How do you grip a surface where exposed hydrocarbon, bare backbone and charged side chains sit side by side? Each calls for different chemistry, and any polar group we bury must be repaid for the water it loses. That is the problem at this site on ferredoxin.

Here is the target: MVIPVIDKELCISCGNCVDICPDVFNWDVDDKAEVIDPNGCGTKCPDCQEAADSCPTNAITIKESGGAEASEAAGQ

And our starting minibinder, 91 residues long: SEALLRFEEELVEDLARMTRLLARKMGISDESKDLAIRHAERMVEEMLRGASSEEVHARYRRMAVEADPKLEEVMDIVNYVIVYRIRRFAQ

Folding the sequences together gives this model.
Amino acid sequence: MVIPVIDKELCISCGNCVDICPDVFNWDVDDKAEVIDPNGCGTKCPDCQEAADSCPTNAITIKESGGAEASEAAGQ
Amino acid sequence: SEALLRFEEELVEDLARMTRLLARKMGISDESKDLAIRHAERMVEEMLRGASSEEVHARYRRMAVEADPKLEEVMDIVNYVIVYRIRRFAQ
Repeated sequence: MVIPVIDKELCISCGNCVDICPDVFNWDVDDKAEVIDPNGCGTKCPDCQEAADSCPTNAITIKESGGAEASEAAGQ
Repeated sequence: SEALLRFEEELVEDLARMTRLLARKMGISDESKDLAIRHAERMVEEMLRGASSEEVHARYRRMAVEADPKLEEVMDIVNYVIVYRIRRFAQ
């Protein structure tokens, strides 16, 4: 299970992540990308890694379920 | 087609949003910001019509830098986003 995390300081509002995974990413009030469904990468959008890879400033990190989120990935 | 027109409009809107943010962060003048936005729009049009992304990027980058050297990085990022989005749209 993977969980996307955005560093809004790095986000330059290019729109790639929102285009790739609109069910996971959307715009906040400052036109920065934000995660609207942190669990959507495994259920609503298969391309979350592509969304992260597309970011020109590398503002998006995809965290593996083997870390702090392992219990969520295991179906908790 | 309607899908192509919507794609182009959305991409141009995103490029303008990004360019405004970059200009504010880098201390770029409003005149140079507006030039970069116009160049981004024209780059999208040319690439959607089949022009080589390398040739389009080189030409618009050169024109932008002649007007304002601060636009070098802006045009490189603009090109990256355009090429990525067009490739994804074509899939």

Every structure and binding outcome here comes from computation, with no experiment behind it. The binder meets the target with helices 1 and 4, and we compare each design with the baseline, the best one so far.

We begin with L22->R, in helix 1, where leucine rests against the target's I12. The predicted verdict on binding: worsened. Arginine still reaches I12, but the binder's R85 loses its salt bridge to target D19. A charge probably sits poorly beside isoleucine.

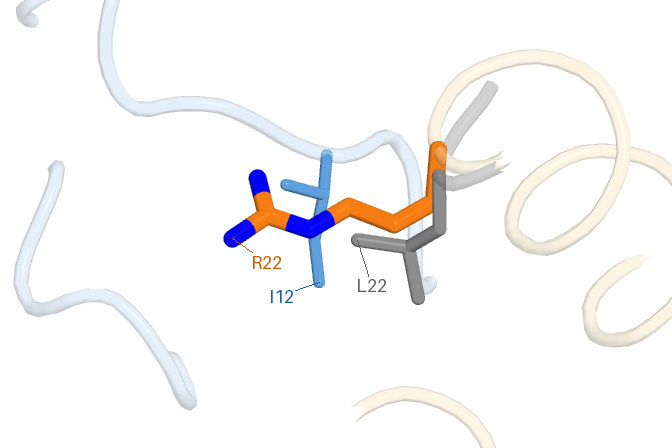
L22->R beside target I12, with the old side chain gray, the new one orange and target residues blue. The close-ups each come from a single predicted structure, whose polar contacts are dashed; the description keeps to bonds found in a majority of the models.

Now D14->S. This helix 1 aspartate only grazes the target's S13, C14, G15 and W27. As for binding, it is expected to be far looser. Serine hydrogen-bonds to the C14 backbone while the binder's R85 stops packing against target N16, changes that hardly explain so large a drop.

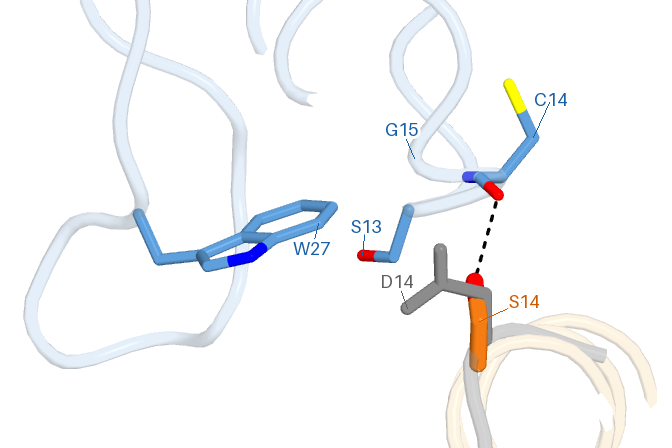
D14->S with target S13, C14, G15 and W27.

E2->L alters the start of helix 1, which has no lasting contact with the target. Set against the baseline, its computed binding is superior, so we keep it. Leucine makes no lasting contact either, though the binder's R85 trades its bridge to target D19 for a hydrogen bond to the G15 backbone. The benefit is presumably indirect.

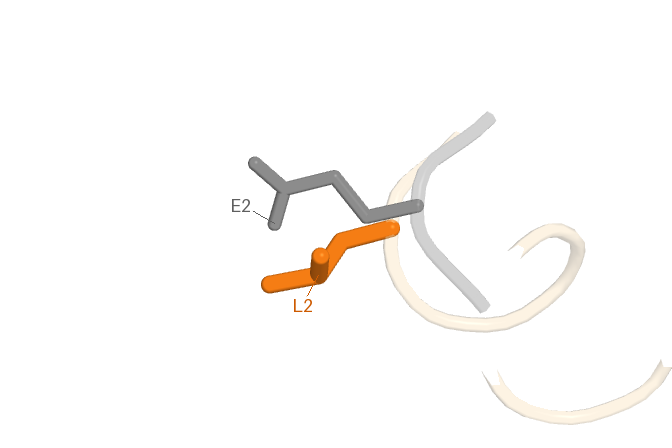
E2->L, with no target residue near enough to draw.

Over on helix 4, take R85->Y. Arginine hydrogen-bonds to the target's N16 and the backbone of C14 and G15, and leans on D19. The model suggests that affinity ends up far lower. No reliable bound arrangement emerges, perhaps because one hydroxyl cannot replace arginine's fan of hydrogen-bond donors.

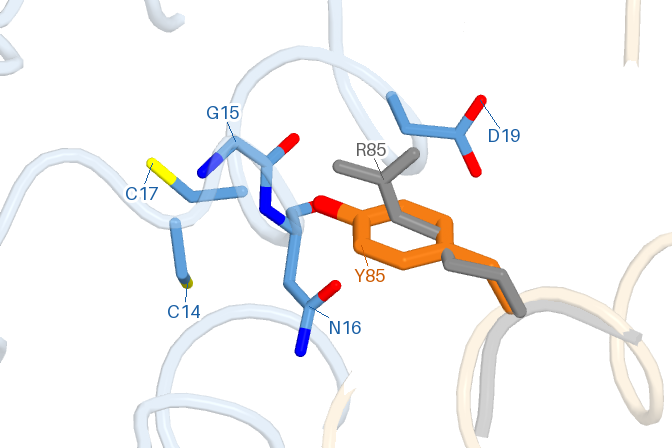
R85->Y overlaid on the baseline pose, near target C14, G15, N16 and D19.

In Y80->T, we replace a helix 4 ring that lies on the target's S54 and P56 and hydrogen-bonds to the S54 backbone. The mutation severely compromises predicted affinity. Threonine holds no steady contact and is probably too short to span the gap.

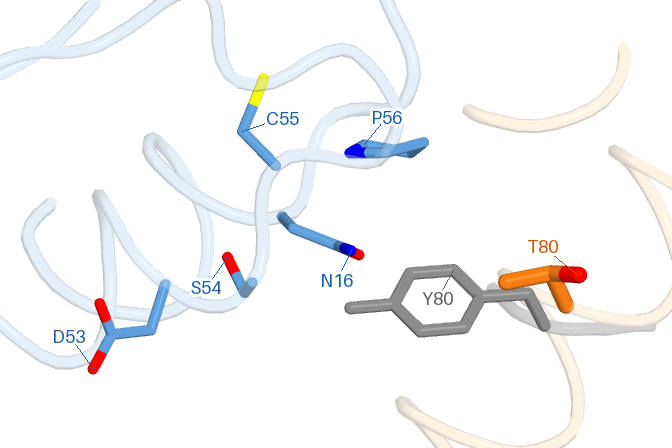
Y80->T with target D53, S54 and P56.

Next we pair R17->Q with I77->G. R17, on helix 1, touches the target's S13 and W27 and forms a salt bridge with D31; I77, on helix 4, covers target I12 and P56. The computed verdict: binding is much worse. The binder cannot be placed with confidence. Losing either the charge pair or the hydrophobic cover could be responsible.

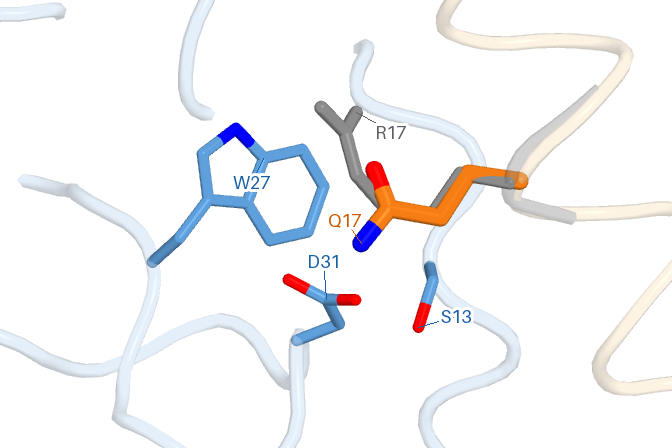
R17->Q overlaid on the baseline pose, near target S13, W27 and D31.

Consider L22->M with R85->K, changing the leucine on target I12 and the arginine bonded to target C14, G15 and N16. For this pair, the prediction is far looser binding. Methionine still meets I12. Lysine keeps the C14 bond and pairs with target D19, but gives up G15 and N16. That thinner network is a plausible cause, though we cannot separate the mutations.

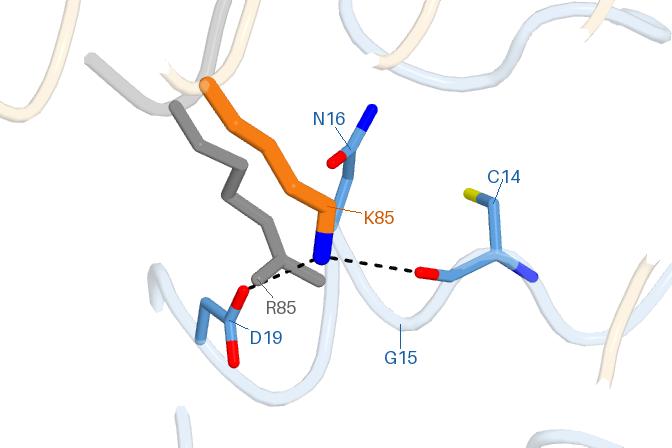
R85->K with target C14, G15, N16 and D19.

E10->R reverses a charge on helix 1, where glutamate sits near the target's D19. Beside the baseline, this variant's modelled binding is superior, and R10 joins L2. The arginine only brushes D19, but the binder's R85 regains its bridge to that residue, and its R88 gains one to target D47. Relief of repulsion is the likely explanation.

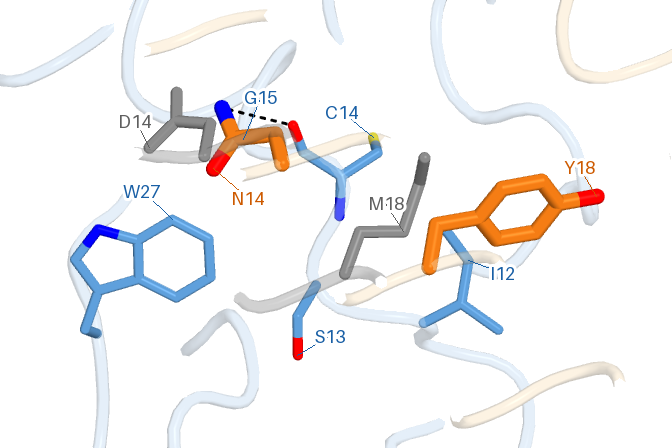
M18->Y and D14->N with target I12, S13, C14, G15 and W27.

That charge reversal follows a design on the same L2 baseline that combines D14->N with M18->Y. The aspartate skims target S13, C14, G15 and W27, while the helix 1 methionine nestles against I12, S13 and C14. The model suggests far lower affinity, so neither mutation is kept. There is no dependable pose; a rigid ring may crowd the loop, but either change could contribute.

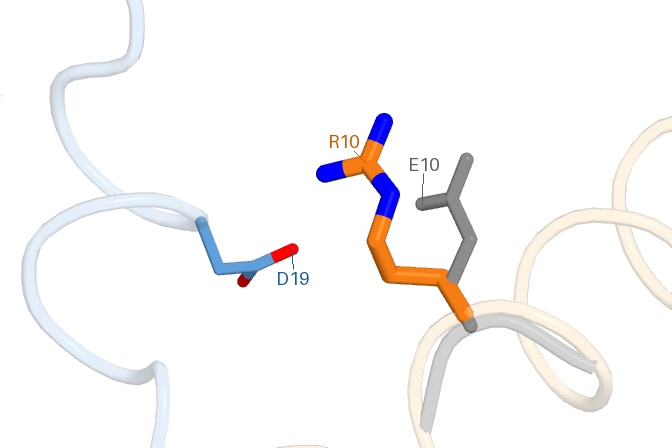
E10->R beside target D19.

With L2 and R10 in place, the binder's D14 rests on target G15, and we try D14->L. The mutation greatly compromises expected affinity. The complex has no well-defined geometry, possibly because a branched hydrocarbon suits this stretch of polar backbone poorly.

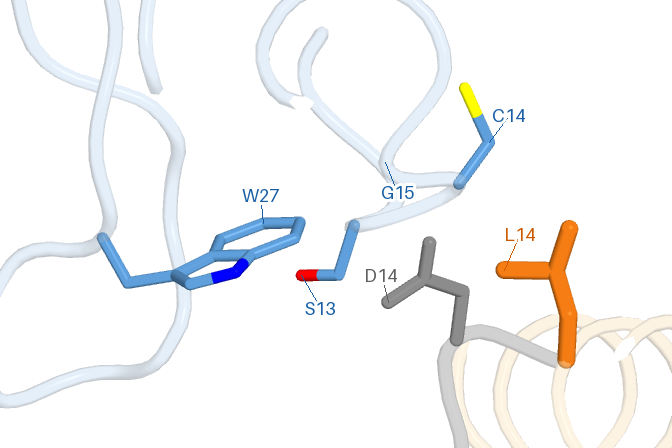
D14->L with target S13, C14, G15 and W27.

What about D14->F together with L21->V? The aspartate touches target G15, and the helix 1 leucine touches target I12 and K32. The predicted verdict: binding is sharply worsened. Phenylalanine still meets G15, valine contacts I12 and S13 but misses K32, and the binder's R85 loses its bridge to target D19. Extra bulk at one position or shorter reach at the other may be the cost.

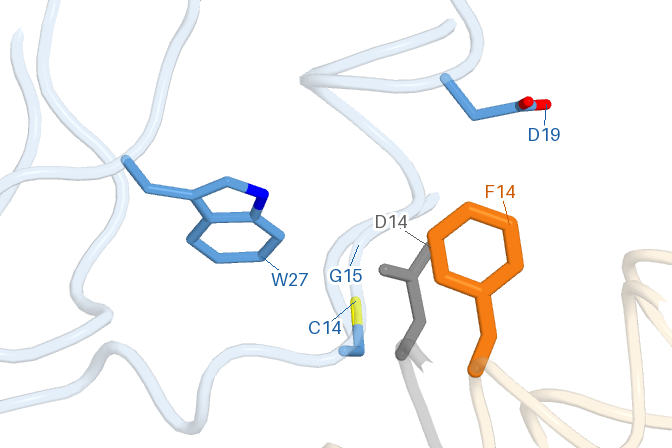
D14->F with target C14, G15, D19 and W27.

M18->R replaces the methionine lying across the target's I12, S13 and C14. Here, binding is predicted to be much looser. No convincing pose appears. Arginine is long and flexible too, but it would probably have to bury its charge against the loop.

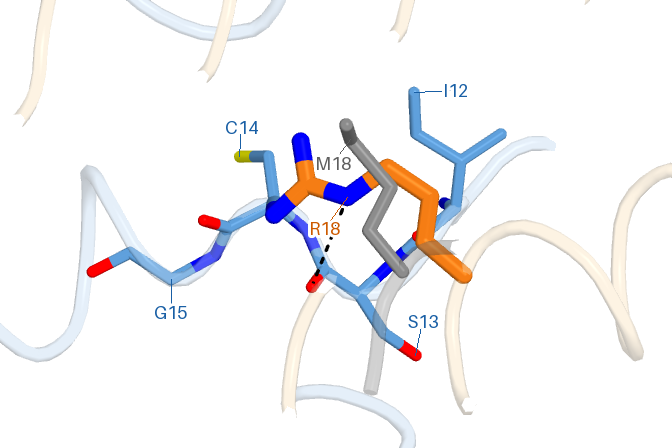
M18->R with target I12, S13, C14 and G15.

Now combine L21->E and Y84->F. Leucine contacts the target's I12 and K32; the helix 4 tyrosine lies against target I20, E50 and S54, hydrogen-bonding to E50. Compared with the baseline, computed binding is superior, and both mutations carry forward. Glutamate keeps I12 and forms a salt bridge with K32. Phenylalanine gives up the hydrogen bond, retains the packing and adds target N16. The charge pair, the ring's fit or both may account for the gain.

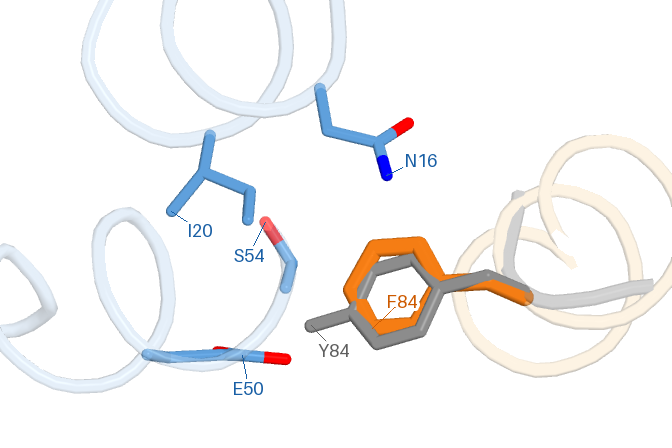
Y84->F with target N16, I20, E50 and S54.

Then come R10->Y and M18->D. R10 has no persistent partner in this baseline, while M18 still covers target I12, S13 and C14. The model suggests that affinity falls far below where it was. It offers no trustworthy pose. A short, charged aspartate seems a poor substitute for methionine, although the tyrosine may matter too.

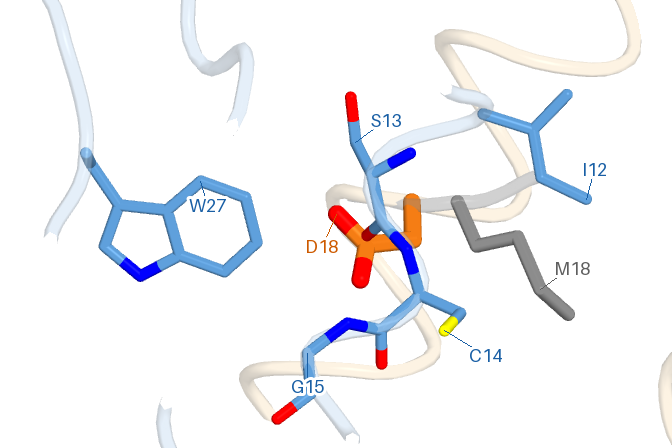
M18->D overlaid on the baseline pose, near target I12, S13 and C14.

R17->H changes just the arginine that lies along target S13 and W27 and pairs with D31. The mutation heavily compromises predicted affinity. Histidine only skims the target's I12, S13 and D31, and the binder's M18 and I77 each lose some packing. Shorter and mostly neutral, histidine probably lacks both the reach and the charge.

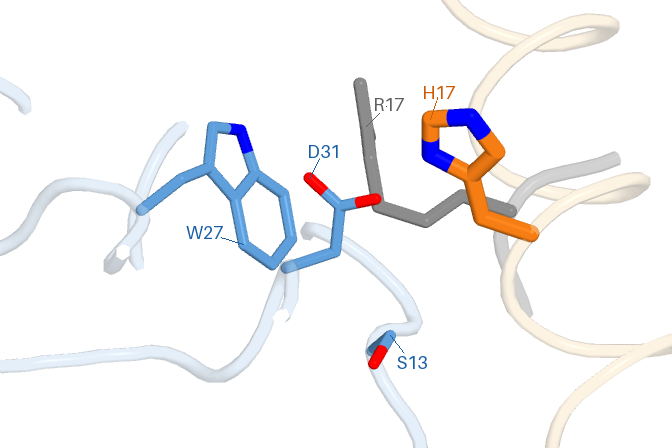
R17->H with target S13, W27 and D31.

With R17->W and E21->R, we replace the salt-bridge partners of target D31 and K32, respectively. The modelled verdict on binding: greatly worsened. Tryptophan rests against D31, the new arginine touches target S13, and both bridges are gone. Their loss is a likely cause, in shares we cannot assign.

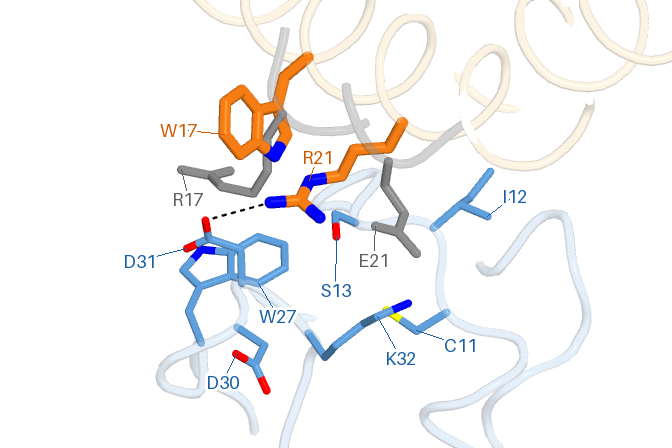
R17->W and E21->R with target I12, S13, W27, D31 and K32.

L22->V shortens the leucine beside target I12. As for this variant, it is expected to bind about as well as the baseline, which stays unchanged. Valine still touches I12, although the binder's K25 slips off that residue and its I77 off target P56. A smaller hydrophobic group apparently suffices.

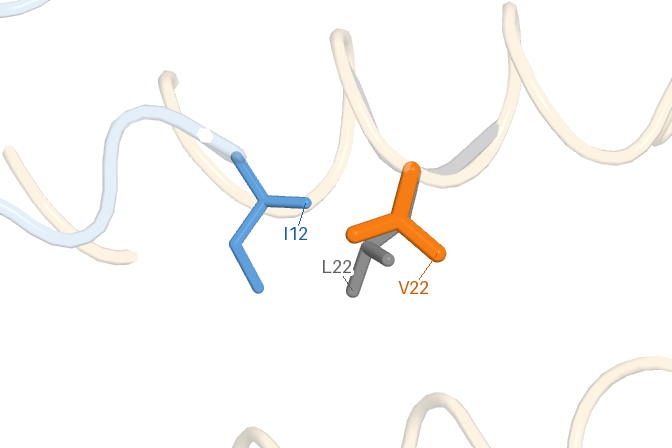
L22->V beside target I12.

Take K25->D with Y80->E. The helix 1 lysine bonds to the backbone of target E9, touches I12 and sits near the like-charged K32; the tyrosine holds target S54 and P56. Against the baseline, predicted binding is far inferior. Aspartate scarcely reaches I12, and glutamate scarcely reaches P56. Lost packing and backbone bonds probably outweigh any relief near K32.

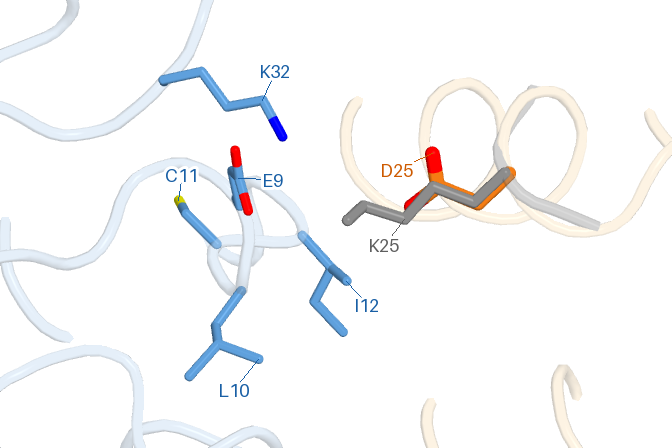
K25->D with target E9, I12 and K32.

D14->N, on its own, turns the acid grazing target S13, C14, G15 and W27 into an amide. The model suggests that this leaves affinity lower than before. Asparagine makes the same faint contacts, so they do not explain the loss; the carboxylate itself may matter.

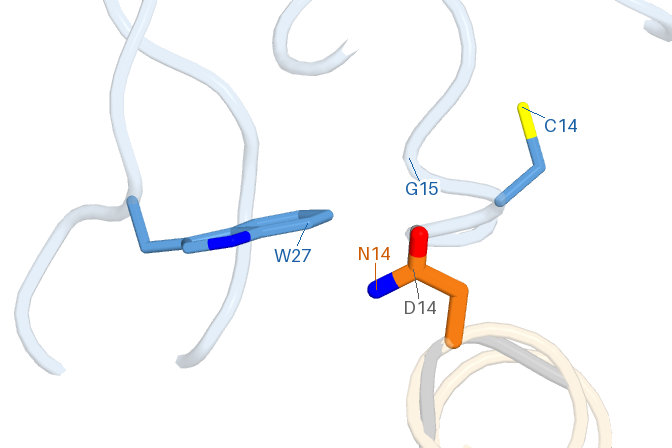
D14->N with target C14, G15 and W27.

The best design overall carries E2->L, E10->R, L21->E and Y84->F. Its interface is modelled with confidence, and it is predicted to bind far better than the start.

Its sequence is: SLALLRFEERLVEDLARMTRELARKMGISDESKDLAIRHAERMVEEMLRGASSEEVHARYRRMAVEADPKLEEVMDIVNYVIVFRIRRFAQ

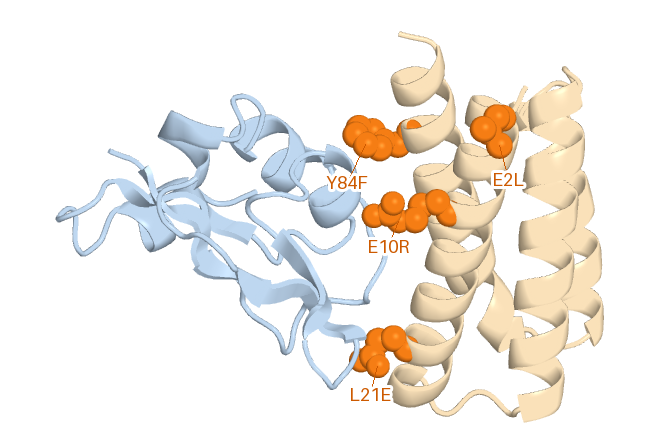
The whole final complex, target pale blue and binder pale orange, with side chains that differ from the start as orange spheres.

So what does this target want? On binder helix 1, the predictions favor methionine at 18 and leucine or valine at 22 around the target's I12, with R17 and E21 answering target D31 and K32, and K25 reaching the E9 backbone. They prefer arginine to glutamate at binder position 10, near target D19, and leucine at 2 for reasons the contacts leave open.

On helix 4, the favored binder sets I77 and Y80 against target P56, and F84 against target I20. Its R85 donates hydrogen bonds to the target's loop backbone, while its R88 pairs with target D19 and E50.

The predictions argue against charge at binder positions 18 and 22, shorter side chains at 80, and replacing the arginines at 17 and 85. They also favor keeping the binder's D14: it touches the target only lightly, yet every design that replaces it is predicted to bind more weakly.